The starting design was a helical minibinder of 89 residues, and it had no reliably predicted way of sitting on its target, an SDR family oxidoreductase from Enterobacterales. All structures and binding changes described here are computational predictions, not experimental observations.

Target sequence: MYEISQQRGRRVIITGANSGTGKEAAKRLAAAGADIIMAVRNEAKGEEACREICQAVSGASLDVRIVDLSSLESVRMFSHQLLREGRPVDLLVNNAGIMAPPRRELTADGFELQFATNFLGHFALTNLLLPLLLEAKNPRVTTMTSSAAMMGNIRFDDLHCERSYKPIAAYAQSKLACLLFANQLGHIAKTRHWPLLSTSAHPGHTRTNLQTSGPNLGTASTRKN

Starting binder: DDDDDDDDDEVEKFMAYMKFLFISLLLPDNNEVMEKYKEKFKSAKPSEARDVFKEFLKDPDFKELVKKNSDIEDLIKKHIEYIEELISN

The two are predicted to dock like this:
């Protein structure tokens, strides 16, 4: 039996909590007694995942809320609701992502889809929620990256791939941006003596339930047709 | 070895541009001053990005835009303070 009291009273937000690594994280943290916001784009998929976790975990505290990370207005609205509620956020898991759609797509905000969804949405979310994170006792932000980030470049002259779109390169750029953000947030927290811990994680080829096969996920999403 | 300067310039450009984009999130849609600086960042060399961001924060049109959005003015000013401290060190 896990020690449920270690997570009791903690508020956790997980993006992409309806499937994969995000759903497993929500399940484990709910089993430990945390109050989980499952931040998902599709309400029906979020509610289904919520029901499955509740069947497996007695007394789970889950709240499905809608956020579209590709829409900065959606991120603002989601964040504004939480700021008005005023409850500290103990853990933010920046997990949602997409991999390598075969065609270049732009969001309503004019940003390339992978950059917007994987990075800008999480960047905006984290910064907007910073007041609530800094009010928690031991706050943490964990940002999912990828080993692909090591091969990425930030293309400032064509950040949104207007001249050239290569699906894996755009993915790698978005994940490099996530890594740089996580590192810089951690640096800020140290120099300002914030209690905030900023970490990054990526799916590995090895073991744990929080790891996924990142290449397989990207391959599956790009080969559906 | 002091070859870290090139890496620091790229990180500074990335952070300066991201701070600019974050501020644009706090403000109403479609304004001329934000589009002006979006283009300036796009063309800036990594070594110039810090100066472009400092120029942006001092721009009278930007300052007027912040004042017009009094509901969130204090939030904007707090985030600008964090950003300026990062740039100065």
């Amino acid at each position: 039996m896990y020690e449920i009291s270690q997570q009791r009273g903690r508020r956790v937000i997980i993006t992409g909590a309806n499937s994969g690594t995000g759903k497993e994280a929500a399940k484990r943290l709910a089993a430990a007694g945390a109050d989980i916001i499952m931040a998902v784009r599709n309400e029906a998929k979020g509610e289904e995942a919520c029901r499955e976790i509740c069947q497996a975990v007695s007394g789970a505290s889950l709240d499905v809320r809608i956020v579209d990370l590709s829409s900065l207005e959606s991120v603002r609205m989601f964040s504004h609701q939480l700021l008005r509620e005023g409850r500290p956020v103990d853990l933010l898991v920046n997990n949602a992502g997409i991999m390598a759609p075969p065609r270049r797509e732009l969001t309503a905000d004019g940003f390339e889809l992978q950059f917007a969804t994987n990075f800008l949405g999480h960047f905006a979310l984290t910064n907007l929620l910073l007041p609530l994170l800094l009010e928690a006792k031991n706050p943490r932000v964990t940002t999912m990256t990828s080993s692909a980030a090591m091969m990425g470049n930030i293309r400032f002259d064509d950040l949104h791939c207007e001249r050239s779109y290569k699906p894996i390169a755009a993915y790698a750029q978005s994940k490099l941006a996530c890594l740089l953000f996580a590192n810089q947030l951690g640096h800020i927290a140290k120099t300002r003596h914030w209690p905030l811990l900023s970490t990054s994680a990526h799916p590995g080829h090895t073991r744990t339930n929080l790891q996924t096969s990142g290449p397989n996920l990207g391959t599956a999403s790009t080969r559906k047709n | 070895d002091d070859d870290d300067d090139d890496d620091d310039d790229e990180v500074e450009k990335f952070m300066a541009y991201m701070k600019f984009l974050f501020i644009s999130l706090l403000l109403p849609d479609n304004n001329e001053v934000m589009e002006k600086y979006k283009e300036k960042f796009k063309s800036a060399k990594p070594s110039e990005a810090r100066d472009v961001f400092k120029e942006f924060l001092k721009d009278p049109d930007f300052k007027e835009l912040v004042k017009k959005n009094s509901d969130i003015e204090d939030l904007i000013k707090k985030h600008i303070e964090y950003i300026e401290e990062l740039i100065s060190n």

Each round mutated the parent, meaning the best binder up to that point.

## Round 1

With Asp7Glu, Lys19Tyr and Lys42Leu, the design ranked far higher than the start and became the parent. It now had a defined pose, in which Tyr19 on helix 1 lay against target Phe123. Leu42 on helix 2 only grazed target Phe156, and Glu7 made no lasting contact. The aromatic pairing is a plausible source of the gain, though all three mutations arrived together.

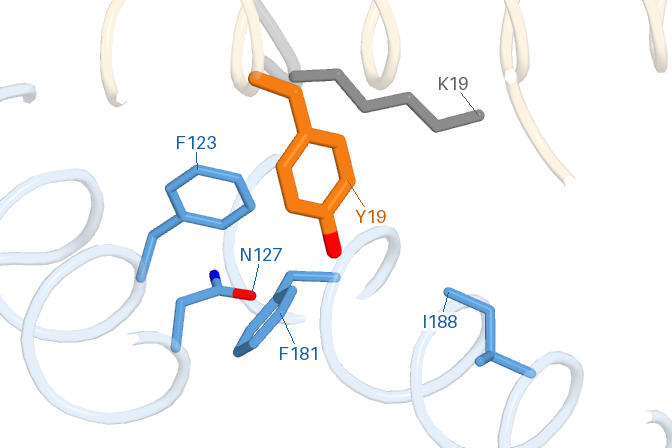
Lys19Tyr near target Phe123 and Asn127, with the old side chain in gray, the new one in orange and target residues in blue. Throughout, dashed lines are the polar contacts of just the one model drawn; the description keeps to bonds found in a majority of the models.

## Round 2

Tyr19Gln alone was predicted to bind far worse and was discarded. Where tyrosine had rested on target Phe123, glutamine merely brushed it and target Gln184. Binder His79 also lost its hydrogen bond to the backbone of target Asn127. A flexible amide probably could not replace the broad face of the ring.

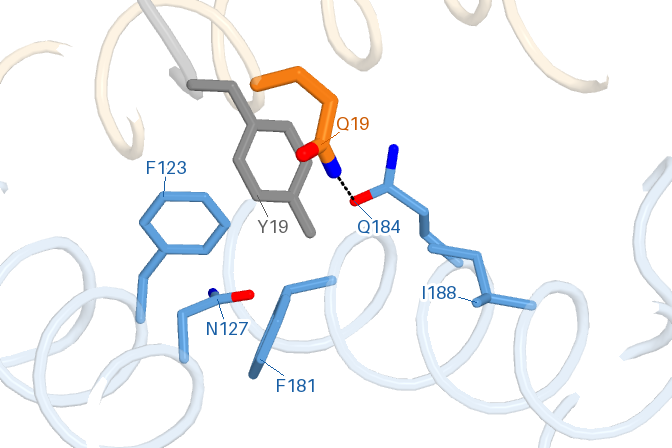
Tyr19Gln beside target Phe123, Asn127 and Gln184.

## Round 3

The pair Phe14Ile and Phe22Leu ranked far lower, so the parent stayed. On helix 1, Phe14 had occupied a hydrophobic patch of target Phe115, Phe119, Ile154, Phe156, Ala177 and Leu180, while Phe22 met target Phe123, Ala124, Asn127 and Leu128. With both rings replaced by smaller side chains, the binder could not be placed reliably, suggesting that at least one was an anchor.

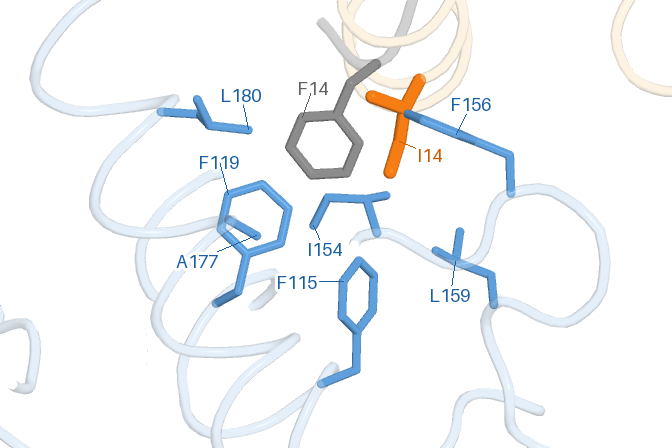
Phe14Ile among target Phe115, Phe119, Ile154 and Phe156.

## Round 4

Together, Tyr19Phe, Leu42Glu and Leu86Arg were predicted to be highly damaging and were dropped. Phe19 still met target Phe123, and Glu42 gave up only a faint contact with target Phe156. On helix 5, Arg86 kept leucine's contact with target Ile188 and added a hydrogen bond to target Gln184. These contacts do not explain so large a fall.

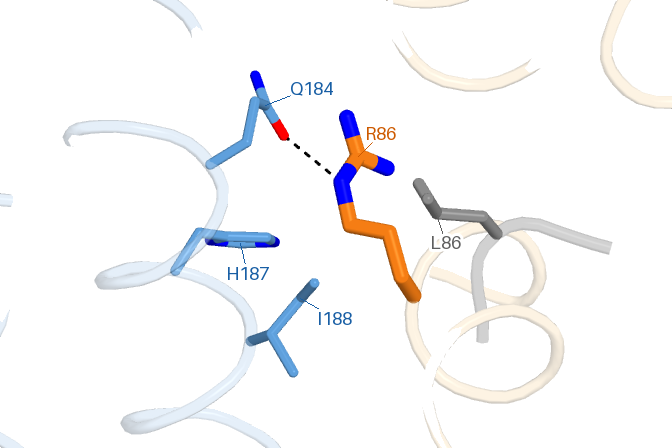
Leu86Arg next to target Gln184, His187 and Ile188.

## Round 5

A variant carrying Phe14Leu, Tyr19Ile and Glu81Asp ranked far lower and was set aside. It had no dependable pose. Glu81 had only skimmed target Arg192, so the likelier cause was removing the Phe14 ring from its hydrophobic patch, the Tyr19 ring from target Phe123, or both. Leucine and isoleucine are hydrophobic too, but lack a ring's reach and flat shape.

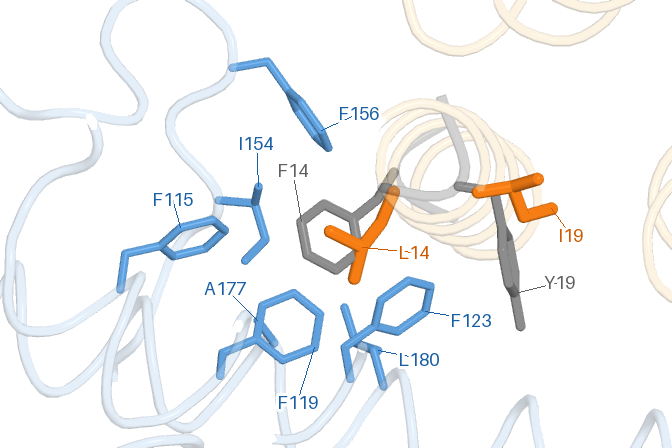
Phe14Leu and Tyr19Ile with target Phe115, Phe119, Phe123 and Phe156.

## Round 6

Predicted binding was far worse with Tyr19Asn and Leu86Ala, and neither was kept. Both shorter side chains scarcely reached their former partners, target Phe123 and Ile188 respectively. As in round 2, an amide at position 19 came with loss of the hydrogen bond from binder His79 to the target Asn127 backbone, although the alanine may also have contributed here.

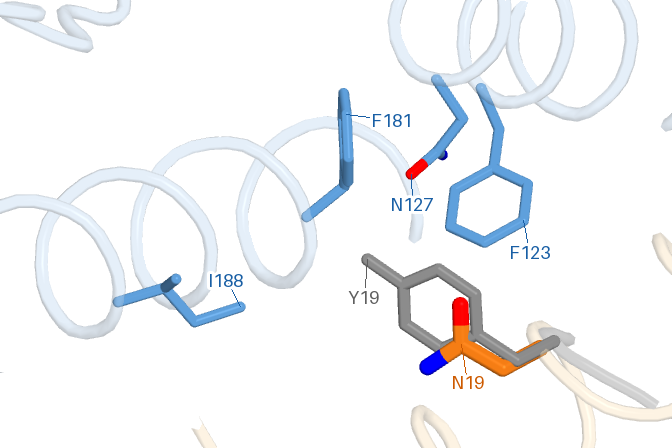
Tyr19Asn near target Phe123, Asn127 and Phe181.

## Round 7

Ile72Phe ranked higher and was carried forward. In this binder loop, isoleucine had made only glancing contact with target Arg76, whereas phenylalanine settled against target His80. The larger ring presumably bridged a gap.

Elsewhere, binder Tyr17 gained contact with target Phe156, and Tyr19 with target Gln184. Binder His79 hydrogen-bonded to the side chain of target Asn127 instead of its backbone, while Tyr82 left target Leu130.

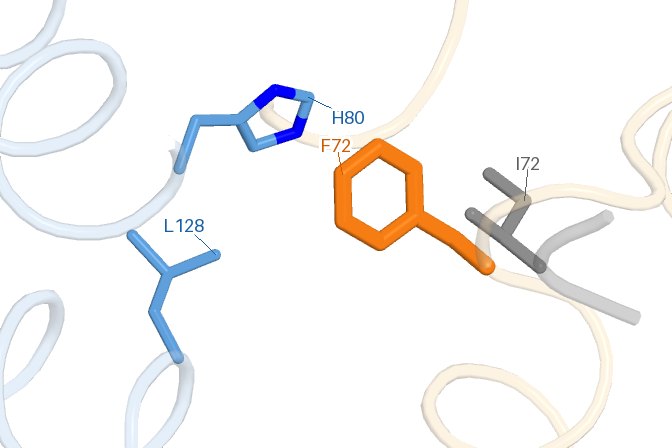
Ile72Phe beside target His80 and Leu128, with the old binder laid onto the new pose.

## Round 8

The combination of Met15Lys, Phe72Ala and Leu75Met was predicted to be severely damaging, leaving the parent unchanged. Met15 had lain against target Leu180 and Gln184, Phe72 against target His80, and Leu75 against target Pro131, but the variant found no convincing placement. A charge beside a hydrophobic surface and the loss of the loop's ring are both plausible causes.

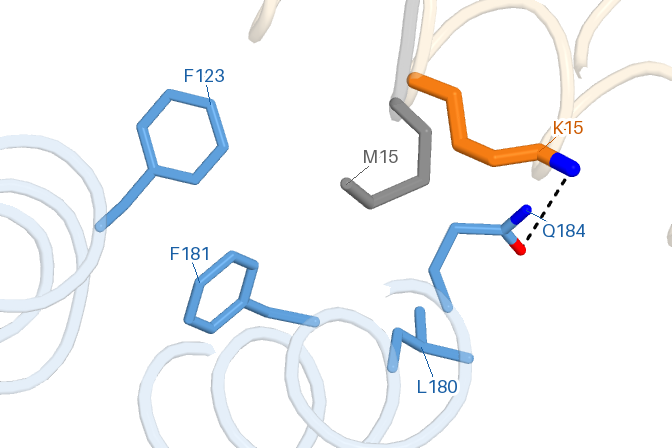
Met15Lys among target Phe123, Leu180, Phe181 and Gln184.

## Round 9

Met15Phe and Leu25Ser gave a design predicted to bind better, which became the parent. Phe15 kept methionine's contacts with target Leu180 and Gln184 and also reached target Phe123 and Phe181. Farther along helix 1, Leu25 had leaned on target Arg76; Ser25 hydrogen-bonded to it through the binder backbone and touched target Leu72.

Binder Leu26 and Phe72 now met target Arg76 too, and His79 regained its bond to the target Asn127 backbone. Binder Glu81 lost a salt bridge to target Arg192, and Tyr82 lost contact with target Ile188. Fuller aromatic packing, the rearrangement around target Arg76, or both may explain the gain.

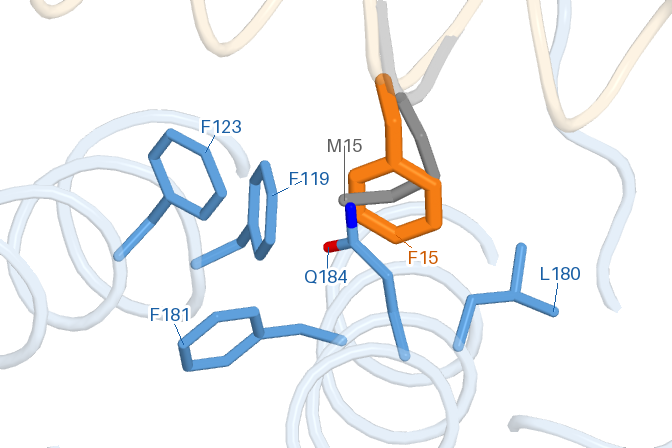
Met15Phe with target Phe123, Leu180, Phe181 and Gln184.

## Round 10

Leu26Phe, Leu75Arg and Tyr82Leu together ranked far lower and were not retained. Phe26 added target Leu128 to its contact with target Arg76. On helix 5, however, Arg75 abandoned leucine's partners, target Leu128 and Pro131, and only grazed target His80. Leu82 held target Leu130 and Trp194 but lost target Arg192. Hydrogen bonds were both gained and lost elsewhere, so poorer helix 5 packing is one reasonable explanation.

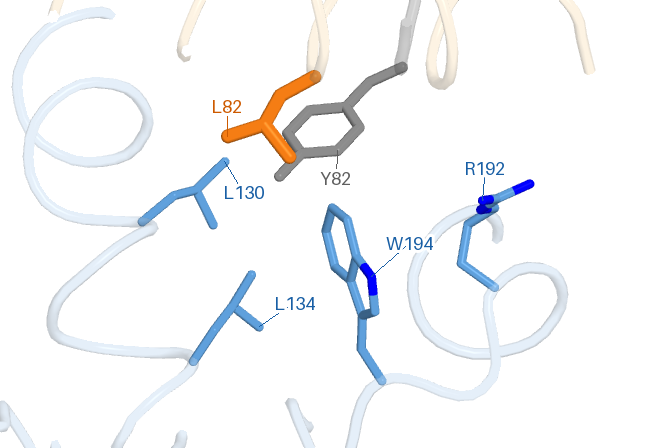
Tyr82Leu near target Leu130, Arg192 and Trp194.

## Round 11

With Phe15Val, Tyr19His and Leu75Tyr, the design was predicted to bind far worse, and the parent stood. Valine retained only target Gln184, losing target Phe123, Leu180 and Phe181. His19 still met target Phe123, while Tyr75 kept target Pro131 and exchanged target Leu128 for Leu83. Binder His79 also lost its hydrogen bonds to target Asn127. The vacated hydrophobic surface may account for part of the decline.

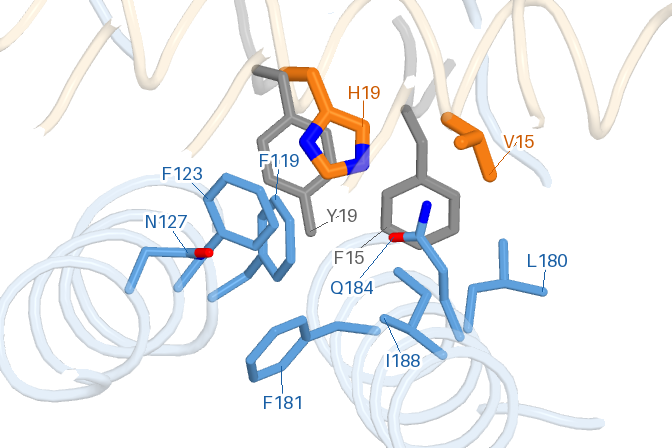
Phe15Val and Tyr19His beside target Phe123, Asn127, Phe181 and Gln184.

## Round 12

Phe14Tyr with Phe15Asp was predicted to be very damaging and was rejected. Both phenylalanines had sat in largely hydrophobic surroundings, and no trustworthy pose survived their replacement. Burying a hydroxyl or a carboxylate means stripping away its water, a cost these sites probably could not repay.

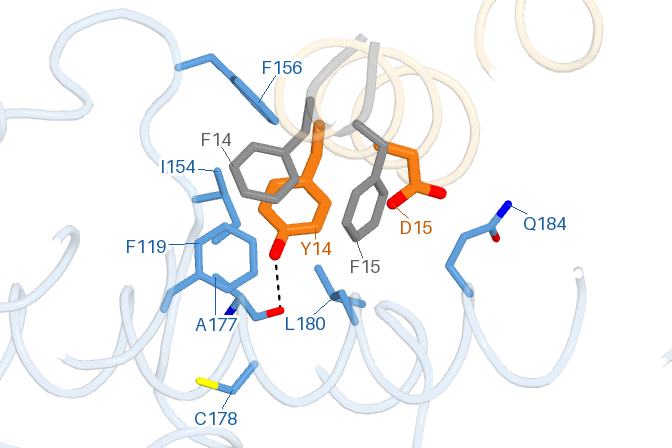
Phe14Tyr and Phe15Asp among target Phe119, Ile154, Ala177 and Leu180.

## Round 13

The design with Phe22Leu and Glu85Leu ranked lower and went no further. Leu22 kept target Phe123, Ala124 and Asn127 but fell short of target Leu128. Leu85 still touched target Arg192 and added target Trp194, yet could not form glutamate's salt bridge to that arginine. Either loss might have outweighed a new hydrogen bond from binder Tyr19 to target Asn127.

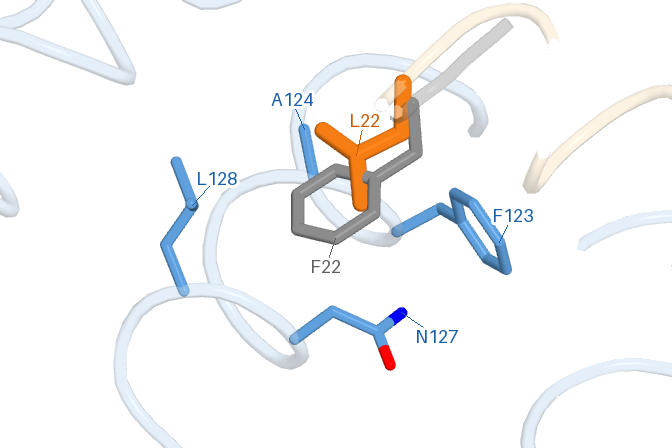
Phe22Leu next to target Phe123, Ala124, Asn127 and Leu128.

## Round 14

Far worse binding was predicted for Phe15Tyr and Phe41Ala, so the parent was retained. Tyr15 hydrogen-bonded to the backbone of target Leu180 and Phe181 but lost contact with target Phe123. Those bonds may not have compensated for burying the hydroxyl. Ala41 lost only a marginal contact with target Phe156, though removing a ring from helix 2 could have loosened the binder's own fold.

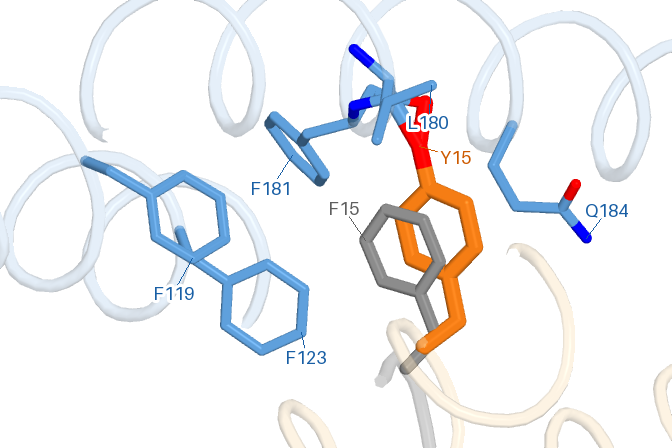
Phe15Tyr near target Phe123, Leu180, Phe181 and Gln184.

## Round 15

Phe15Thr, Phe22Thr and His79Ser ranked far lower as a set and were discarded. Thr15 left the hydrophobic cluster and hardly reached target Gln184. Thr22 kept only target Phe123 and Ala124, and Ser79 lacked histidine's hydrogen bonds to target Asn127. The binder shifted and made some new contacts, but the small polar side chains apparently left too much of the interface unfilled.

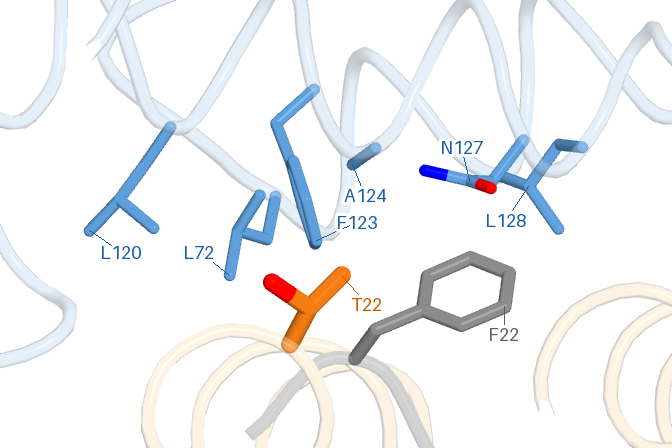
Phe22Thr with target Phe123, Ala124, Asn127 and Leu128.

## Round 16

Val11Ile, Lys13Glu and Lys38Glu were jointly predicted to be advantageous and were kept. Valine had made no persistent contact, whereas the longer Ile11 reached target Leu180. Glu13 gave up lysine's contact with target Phe156, and position 38 had no stable partner before or after. Binder Phe14, Leu26 and Pro46 gained contacts with target Leu159, Leu128 and Phe156, respectively. Broader hydrophobic packing may have helped, but its effect cannot be separated from the charge reversals.

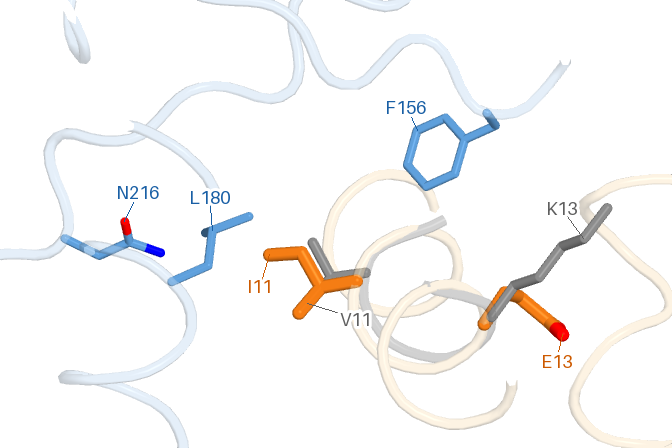
Val11Ile and Lys13Glu near target Phe156 and Leu180.

## What the predictions favor

The round 16 design was the best overall, ranking far higher than the start with a confidently predicted interface. It carried Asp7Glu, Val11Ile, Lys13Glu, Met15Phe, Lys19Tyr, Leu25Ser, Lys38Glu, Lys42Leu and Ile72Phe.

Final binder: DDDDDDEDDEIEEFFAYMYFLFISSLLPDNNEVMEKYEEKFLSAKPSEARDVFKEFLKDPDFKELVKKNSDFEDLIKKHIEYIEELISN

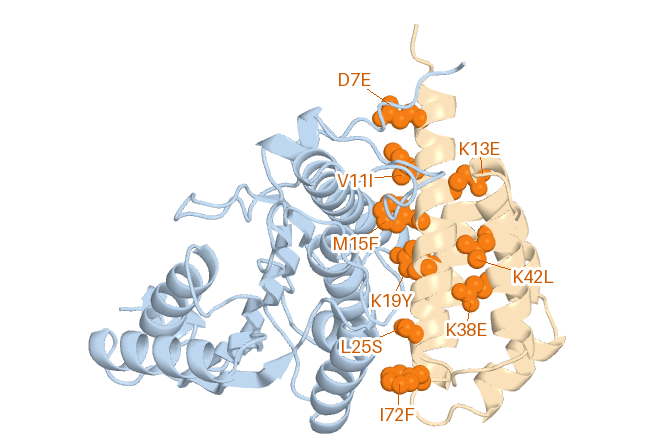
The final complex, with the target in pale blue, the binder in pale orange and side chains that differ from the start as orange spheres.

The predictions favor an aromatic face on binder helix 1, matched to the target's phenylalanine-rich surface. That means Phe14 by target Phe115, Phe119 and Phe156, Phe15 by target Phe123, Leu180 and Phe181, and Tyr19 and Phe22 around target Phe123, with hydrophobic Ile11 and Met18 alongside. In the loop, they favor Phe72 against target His80. Only the preferences at positions 19 and 72 were isolated by single mutations.

Helix 5 supplies further support through hydrophobic Leu75 and Leu86 on target Pro131 and Ile188, and the large Tyr82 ring by target Leu130 and Trp194. Polar links worth preserving join binder His79 to target Asn127, Glu85 to target Arg192, and the Ser25 backbone to target Arg76.

The predictions argue against replacing Tyr19, shrinking the rings at positions 14, 15 and 22, adding polar groups at 14 or 15, or placing a charge at 75. Several variants gained hydrogen bonds and still ranked lower, so close hydrophobic packing should not be traded away to obtain one.